Target, the antitoxin VbhA domain-containing protein of Corynebacterium auriscanis: MLTDREVYRWLDGRIPASVDRTSALNDLDADEDEEAVMSLVAEAFEEGELSLEIVETLKREYPESGYPLESIEWYERQIIENSFEK

Starting binder, a 125-residue nanobody (VHH): QVQLVETGGGLVQAGGSLRLSCAASGRTSDRYDMAWFRQAPGTEREFVALIRSNGSTQYADSVKGRFVISRDNDKNMAYLQMNSLKSEDTAIYYCGARFAFMRRGIENAKYYMYWGQGTQVTVSS

Folding the sequences together gives this model.
Amino acid sequence: MLTDREVYRWLDGRIPASVDRTSALNDLDADEDEEAVMSLVAEAFEEGELSLEIVETLKREYPESGYPLESIEWYERQIIENSFEK
Amino acid sequence: QVQLVETGGGLVQAGGSLRLSCAASGRTSDRYDMAWFRQAPGTEREFVALIRSNGSTQYADSVKGRFVISRDNDKNMAYLQMNSLKSEDTAIYYCGARFAFMRRGIENAKYYMYWGQGTQVTVSS
């Protein structure tokens, strides 16, 4: 399993530079690495840049019941719902 | 899992005050922002107020200066103090929770993943 900082670097490499990193970088500066990952996930989702492939990896890295898996599963449902409605 | 329960609704005359409470299950202090929405018959849920995990607040323009949102993180409670109530404040009030790392869409009910059952507030003339 990757560390939170390693997950962040992996995620950062998978989403476009246009996705706002401001909140996530503030979290990294505060050594709140899990929060940094979740902030970047939220920004990617808001820009339509959070893919199901990314979600699958995040679920493997955060497998424990509760937060943060709960948030990852919520994003998954939104992505699936939006694609079906189109 | 987070469960939310609202209390404190009721009937009040215009110009009066009410205080709503929202009890949250589990520890929500650093993980969730808390908000109040309201819904009048035949309308969609309307944003009222948000309080972030760090204590910062935001309000809908229609309630600024009259409503105060607060939270007690030790008790997992959020509160809405409603003053100078008007008939247009009549609605079912819902407590909602969203992940504290989310930055956008605070006024959009779609971005709140947990909701209470609601409490009725009725403002009579």
């Amino acid at each position: 399993m990757l560390t939170d900082r390693e997950v962040y670097r992996w995620l950062d490499g998978r989403i476009p530079a246009s996705v706002d990193r401001t909140s996530a970088l503030n979290d990294l500066d505060a050594d709140e690495d899990e929060e940094a990952v979740m902030s970047l996930v939220a920004e990617a989702f808001e820009e339509g840049e959070l893919s199901l492939e990314i979600v699958e990896t995040l679920k493997r890295e955060y497998p424990e019941s509760g937060y943060p898996l709960e948030s990852i599963e919520w994003y998954e449902r939104q992505i699936i719902e939006n694609s079906f409605e189109k | 899992q987070v469960q939310l329960v609202e209390t404190g609704g009721g009937l009040v005359q215009a110009g009066g005050s009410l205080r709503l409470s929202c009890a949250a299950s589990g520890r929500t202090s650093d993980r969730y922002d808390m908000a109040w929405f309201r819904q009048a018959p035949g309308t969609e849920r309307e944003f009222v107020a948000l309080i972030r995990s760090n204590g910062s607040t935001q309000y809908a323009d229609s309630v600024k200066g009259r409503f105060v949102i607060s939270r007690d993180n030790d008790k997992n409670m959020a509160y809405l103090q409603m003053n100078s109530l008007k008939s247009e404040d009549t609605a079912i009030y819902y407590c909602g929770a969203r992940f504290a790392f989310m930055r956008r869409g605070i006024e959009n009910a779609k971005y709140y993943m947990y909701w209470g059952q609601g409490t009725q507030v009725t403002v009579s003339s």

The site was mostly helical. It combined acidic target residues (E35, E43, E46, E47, E70) with aromatic and nonpolar ones (M38, A42, F45, W74, Y75 and the loop residue Y67). The binder approached it mainly through CDR3, with additional contacts from CDR1. Residues were numbered sequentially along each chain, not by an antibody scheme.

All structures and binding outcomes were computed, and none was measured experimentally. Each trial was built on the best design so far, called the reference, and compared with it.

## Trial 1

R103N, M113W and Y114N, all in CDR3, were together predicted to be unfavorable for binding. In the reference, binder R103 hydrogen-bonded to target S23, M113 lay against target W74, and Y114 hydrogen-bonded to target E70. The variant could not be placed reliably on the target. Shorter side chains may have missed their partners, or tryptophan may have crowded W74. The changes were dropped.

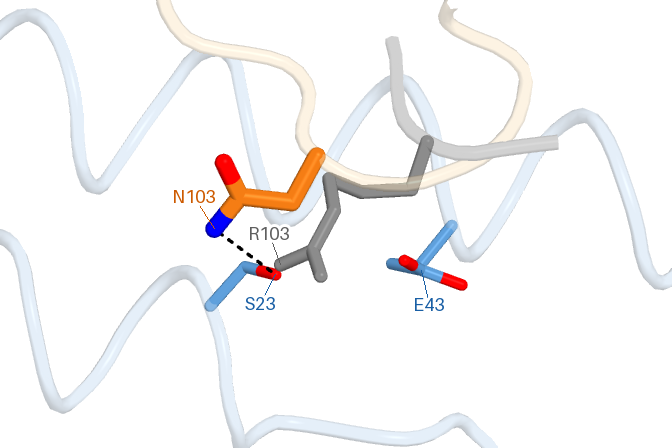
R103N near target S23 and E43, with the old side chain in gray, the new one in orange and target residues in blue. Each close-up shows one of several predicted models, with close polar atoms joined by dashes; the text counts only contacts that most of the models share.

## Trial 2

Given R103S, R104A and Y111V in CDR3, the binder was expected to bind worse. Binder R104 had formed salt bridges with target E43 and E47 and rested against E46 and E47, while Y111 touched target F45 and R103 bonded to S23. No dependable binding mode emerged. Removing two positive charges beside an acidic patch was a plausible cause, as was losing the aromatic ring. The reference stood.

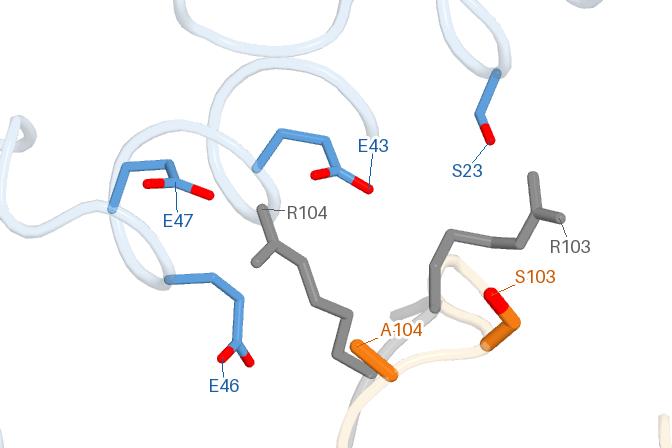
R104A and R103S, with the variant laid onto the earlier design's pose, near target S23, E43, E46 and E47.

## Trial 3

With Y32N in CDR1 and R104I in CDR3, the model expected diminished binding. Binder Y32 had donated a hydrogen bond to target E70, and asparagine has a much shorter reach. Isoleucine could not replace the salt bridges of R104 to target E43 and E47. The variant's position on the target was uncertain, so these explanations remained inferences. Neither change was kept.

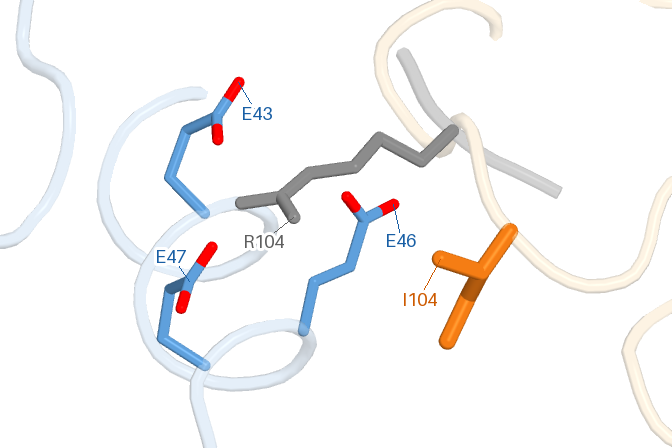
R104I near target E43, E46 and E47.

## Trial 4

The M102I, R104K, K110Y variant, altered only in CDR3, was predicted to bind less tightly than the reference. Binder M102 had packed against target W74, and K110 had only grazed W74 and Q78. Lysine preserved the charge at 104, yet no reliable complex formed in the model. Arginine's longer reach and broad guanidinium group may have mattered, although the branched isoleucine or added tyrosine could also have interfered. The variant was set aside.

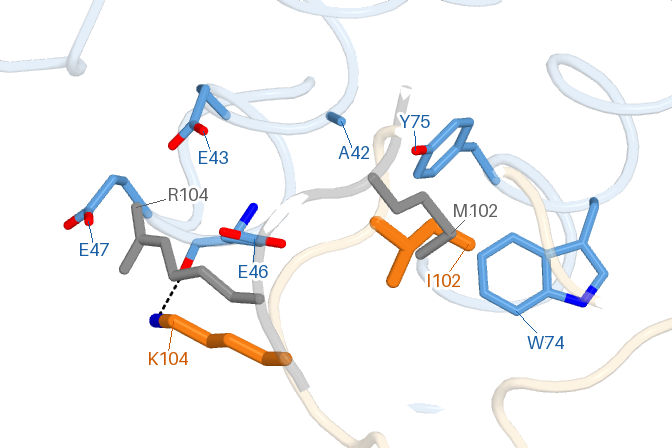
R104K and M102I among target A42, E43, E46, E47, W74 and Y75.

## Trial 5

In the modelled complex, the CDR3 variant M102D, Y111L bound about as favorably as the reference. Binder residue 102 left target W74, touched A42 and hydrogen-bonded to Y75, but brought a negative charge close to E46. Residue 111 moved from target F45 to W74. Binder F99 gained contact with E70, while R103 lost its bond to S23. Gains and penalties appeared to cancel, and the reference was retained.

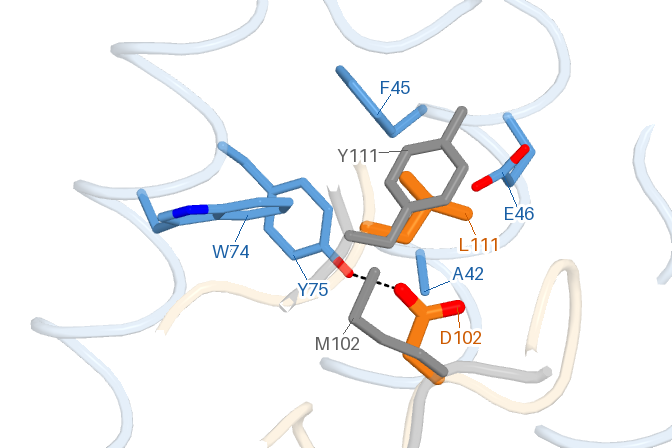
M102D and Y111L with target A42, F45, E46, W74 and Y75.

## Trial 6

With R31N in CDR1 and R104W and M113V in CDR3, predicted binding came out weaker. The original side chains had met target Y67, the E43/E46/E47 cluster and W74, respectively. The variant found no well-defined placement. Tryptophan offered bulk but no charge to the glutamates, and R31N removed another positive charge facing an acidic target, so either may have contributed. None of the changes was carried forward.

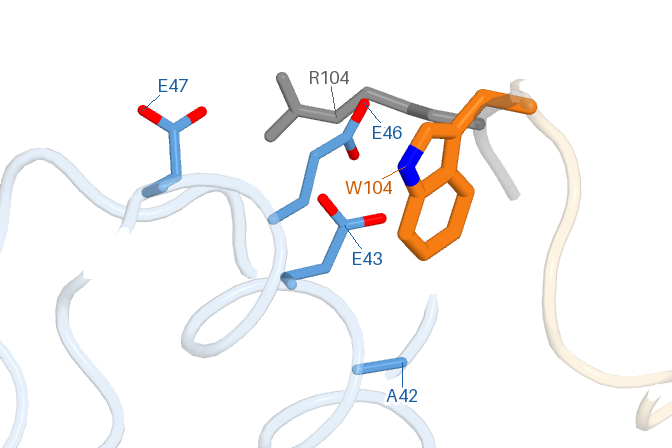
R104W near target A42, E43, E46 and E47.

## Trial 7

Y111N with M113D, both in CDR3, was computed to be unfavorable for binding. Binder Y111 and M113 had covered target F45 and W74, and the variant could not be positioned with confidence. Small polar side chains are poor partners for aromatic faces, and aspartate added negative charge near an acidic surface. This suggested that the pair helped by supplying nonpolar contact. The reference was unchanged.

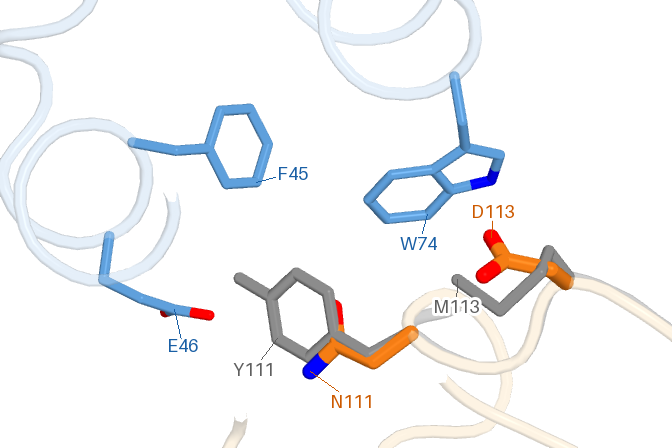
Y111N and M113D, with the variant laid onto the earlier design's pose, near target F45, E46 and W74.

## Trial 8

Given R31F in CDR1 and M102W and R103Y in CDR3, the binder was predicted to bind much as before. Binder F31 kept the contact with target Y67. W102 spread from target W74 onto A42, F45, E46 and Y75 and hydrogen-bonded to E46, while Y103 touched S23 without the former hydrogen bond.

Binder F99 gained contact with E70. F101 gained contact with E35 and a backbone hydrogen bond to S39, but left M38, A42 and S71. The large tryptophan may have gained surface at its neighbor's expense. The changes were not adopted.

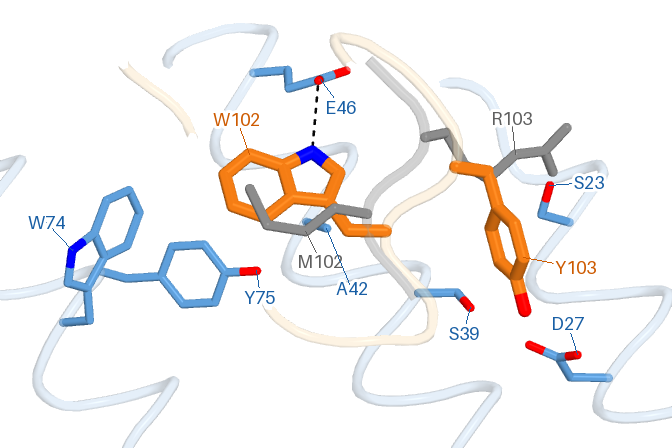
M102W and R103Y among target S23, D27, S39, A42, E46, W74 and Y75.

## Trial 9

With Y32F in CDR1 and Y114F in CDR3, the model expected essentially unaltered binding. Both tyrosines had hydrogen-bonded to target E70, and neither phenylalanine kept a stable target contact. The backbone of binder Q1 bonded to E70 instead. The hydroxyls therefore seemed dispensable, perhaps because another donor could stand in. The reference kept both tyrosines.

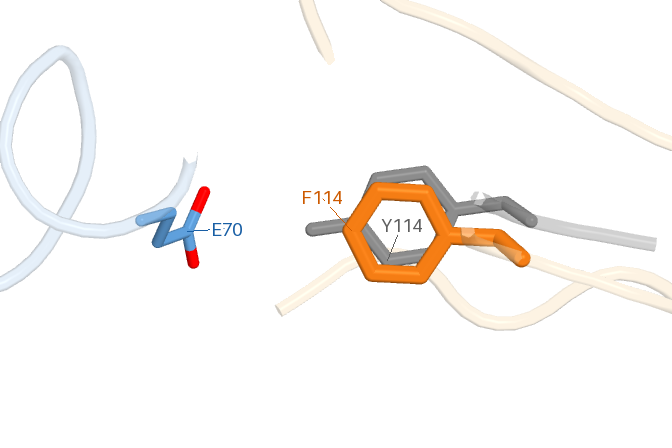
Y114F near target E70.

## Trial 10

The variant with R31Y in CDR1 and F101H in CDR3 was predicted to bind far more tightly than the reference. Binder Y31 packed against target Y67, as arginine had. At 101, phenylalanine had contacted target M38, A42, Y67, S71 and Y75. Histidine gave up A42 and S71, retained the others, and added hydrogen bonds to Y67 and Y75.

A ring able to both pack and hydrogen-bond plausibly suited this partly polar pocket, though the contribution of Y31 was not separated. This variant became the reference.

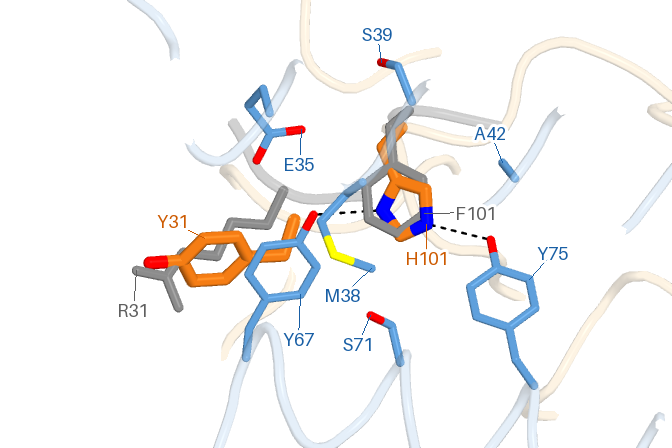
F101H and R31Y with target E35, M38, S39, A42, Y67, S71 and Y75.

## Trial 11

In the computed complex, the variant with Y31F in CDR1 and F99L in CDR3 bound about as favorably as the reference. Binder F31 touched target E35 as well as Y67. L99 kept S71 and W74 and reached Y75, but lost the phenylalanine's contacts with Y67 and E70.

Binder H101 gained a hydrogen bond to E35 and contact with S39, losing its Y67 packing and Y75 bond. M102 reached F45, and Y32 released E70. The interface seemed to rearrange without net benefit, and the changes were left behind.

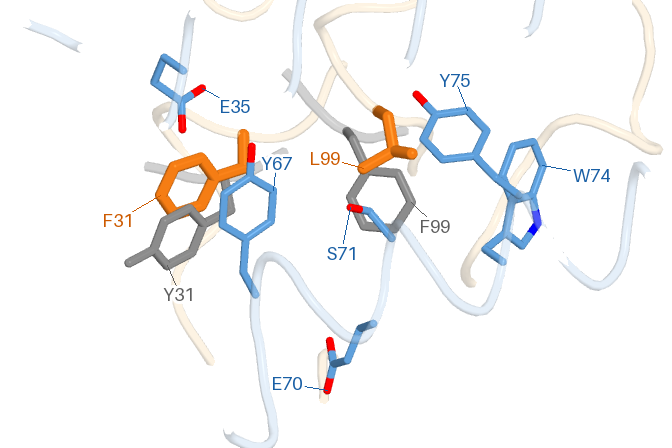
F99L and Y31F near target E35, Y67, E70, S71, W74 and Y75.

## Trial 12

With A100K, M102L and R103K in CDR3, predicted binding came out stronger. Binder A100 had made no lasting contact, whereas K100 formed a salt bridge with target E35. L102 extended the W74 contact to F45, E46 and Y75. K103 kept the S23 hydrogen bond and added a backbone bond to E46 and a salt bridge with E43, which R104 relinquished.

Binder H101 now hydrogen-bonded to E35 and S39, giving up its Y67 packing and Y75 bond. Better charge pairing and broader nonpolar contact probably both helped. All three changes entered the reference.

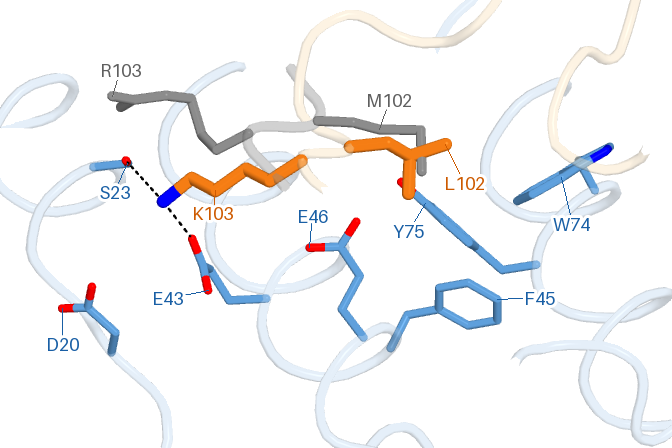
M102L and R103K among target D20, S23, E43, F45, E46, W74 and Y75.

## Trial 13

Y31S in CDR1 with L102T and R104K in CDR3 was predicted to be strongly unfavorable for binding. Binder Y31 had rested on target Y67, and L102 on F45, E46, W74 and Y75. R104 had made a salt bridge with E47 and hydrogen bonds with E46. No trustworthy arrangement was found for the variant. Serine and threonine offered less packing surface, and lysine may have been an incomplete substitute for arginine, as in trial 4. The reference stood.

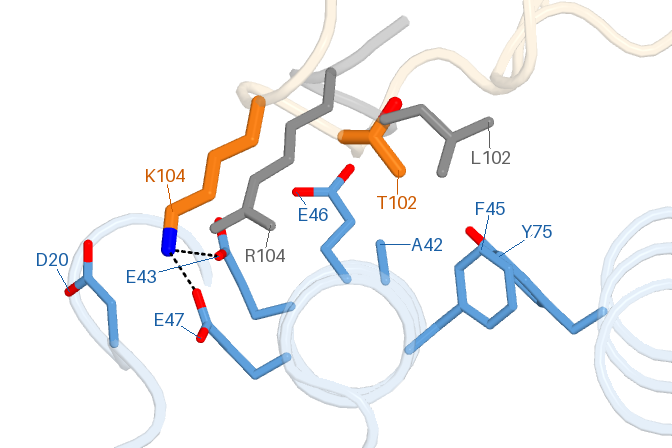
L102T and R104K near target D20, A42, E43, F45, E46, E47 and Y75.

## Trial 14

Given F99V, L102Y and K103R in CDR3, the binder was expected to bind far worse. Binder V99 touched only target S71, losing Y67, E70 and W74. Y102 contacted A42, F45 and E46 but left W74 and Y75. R103 retained the S23 bond without the lysine's links to E43 and E46.

Binder R104 exchanged a hydrogen bond to the E46 backbone for a salt bridge with that residue, and M113 touched E70. These gains apparently could not offset uncovering the target's aromatic rings and releasing E43. The changes were discarded.

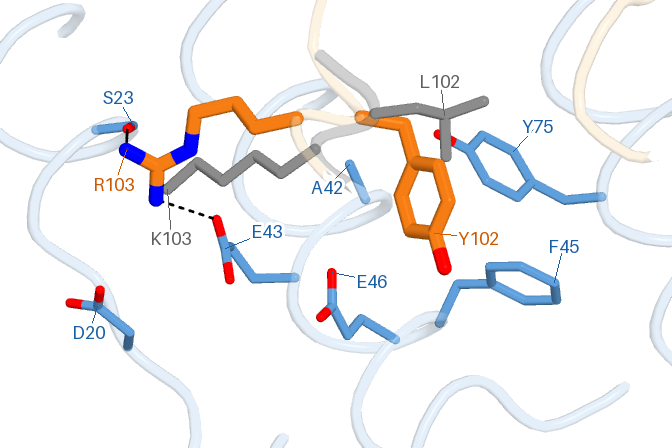
L102Y and K103R with target D20, S23, A42, E43, F45, E46 and Y75.

## Trial 15

With Y32L in CDR1, Q58E in CDR2 and M113A in CDR3, the model expected improved binding. Binder L32 lost the tyrosine's hydrogen bond to target E70, but Y31 formed one instead. Residue 58 had no persistent target contact before or after, and A113 still touched target W74 despite its small size. The contacts did not clearly explain the gain. The variant became the reference.

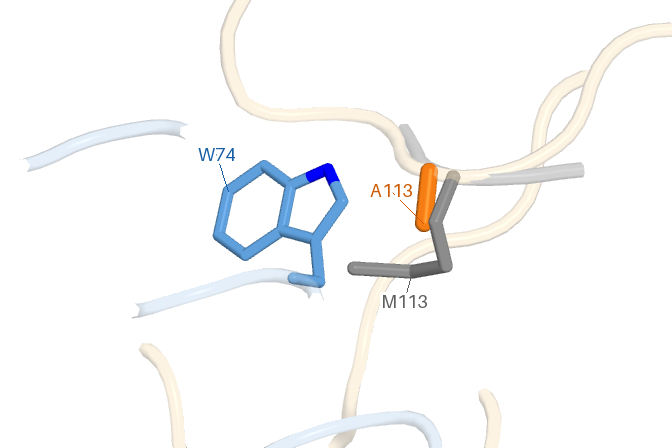
M113A beside target W74.

## Trial 16

The CDR3 variant F99H, K103H, Y114N was predicted to bind far less tightly than the reference. Binder H99 touched and hydrogen-bonded to target S71 but lost Y67, E70 and W74. H103 kept the backbone bond to E46, lost S23, and made a hydrogen bond to E43 in place of the salt bridge. N114 no longer reached E70. Reduced aromatic packing and weaker charge pairing were likely causes, and the changes were not kept.

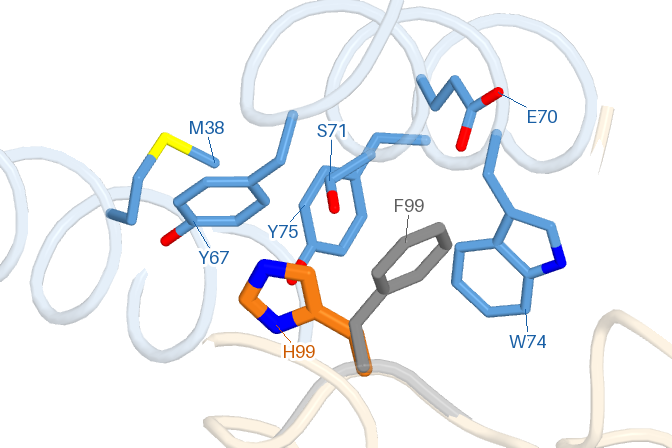
F99H among target M38, Y67, E70, S71, W74 and Y75.

## Final design and target preferences

The best design came from trial 15 and carried R31Y, Y32L, Q58E, A100K, F101H, M102L, R103K and M113A. It was predicted to bind far better than the starting nanobody, with a confidently modelled interface.

Final sequence: QVQLVETGGGLVQAGGSLRLSCAASGRTSDYLDMAWFRQAPGTEREFVALIRSNGSTEYADSVKGRFVISRDNDKNMAYLQMNSLKSEDTAIYYCGARFKHLKRGIENAKYYAYWGQGTQVTVSS

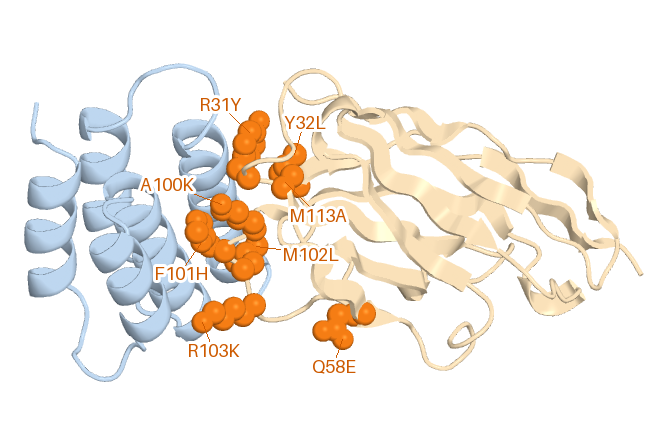
The whole final complex, with the target in pale blue, the binder in pale orange and side chains differing from the start as orange spheres.

Every trial combined changes, so preferences at individual positions were inferred. The predictions favored an interface carried by binder residues 99 to 104, with positive charges on both sides of a packed center. K100 paired with target E35, K103 with E43, and R104 with E47. Every variant that replaced R104, even with lysine, lost a reliable binding mode.

In the center, the predictions favored histidine at binder position 101, packing on target M38 and hydrogen-bonding to E35 and S39. They also favored nonpolar cover for target F45, Y67, W74 and Y75, supplied by F99 and L102. Leucine at 99 and tryptophan or aspartate at 102 were tolerated in combination, without gain. At the edge, binder Y31 met both Y67 and E70, alanine sufficed at 113, and the hydroxyls at 32 and 114 appeared replaceable.

The predictions argued against replacing R104, using valine or histidine at 99, or placing beta-branched residues or tyrosine at 102. They likewise disfavored pairing small polar side chains at 111 and 113, which left target F45 and W74 without those nonpolar partners.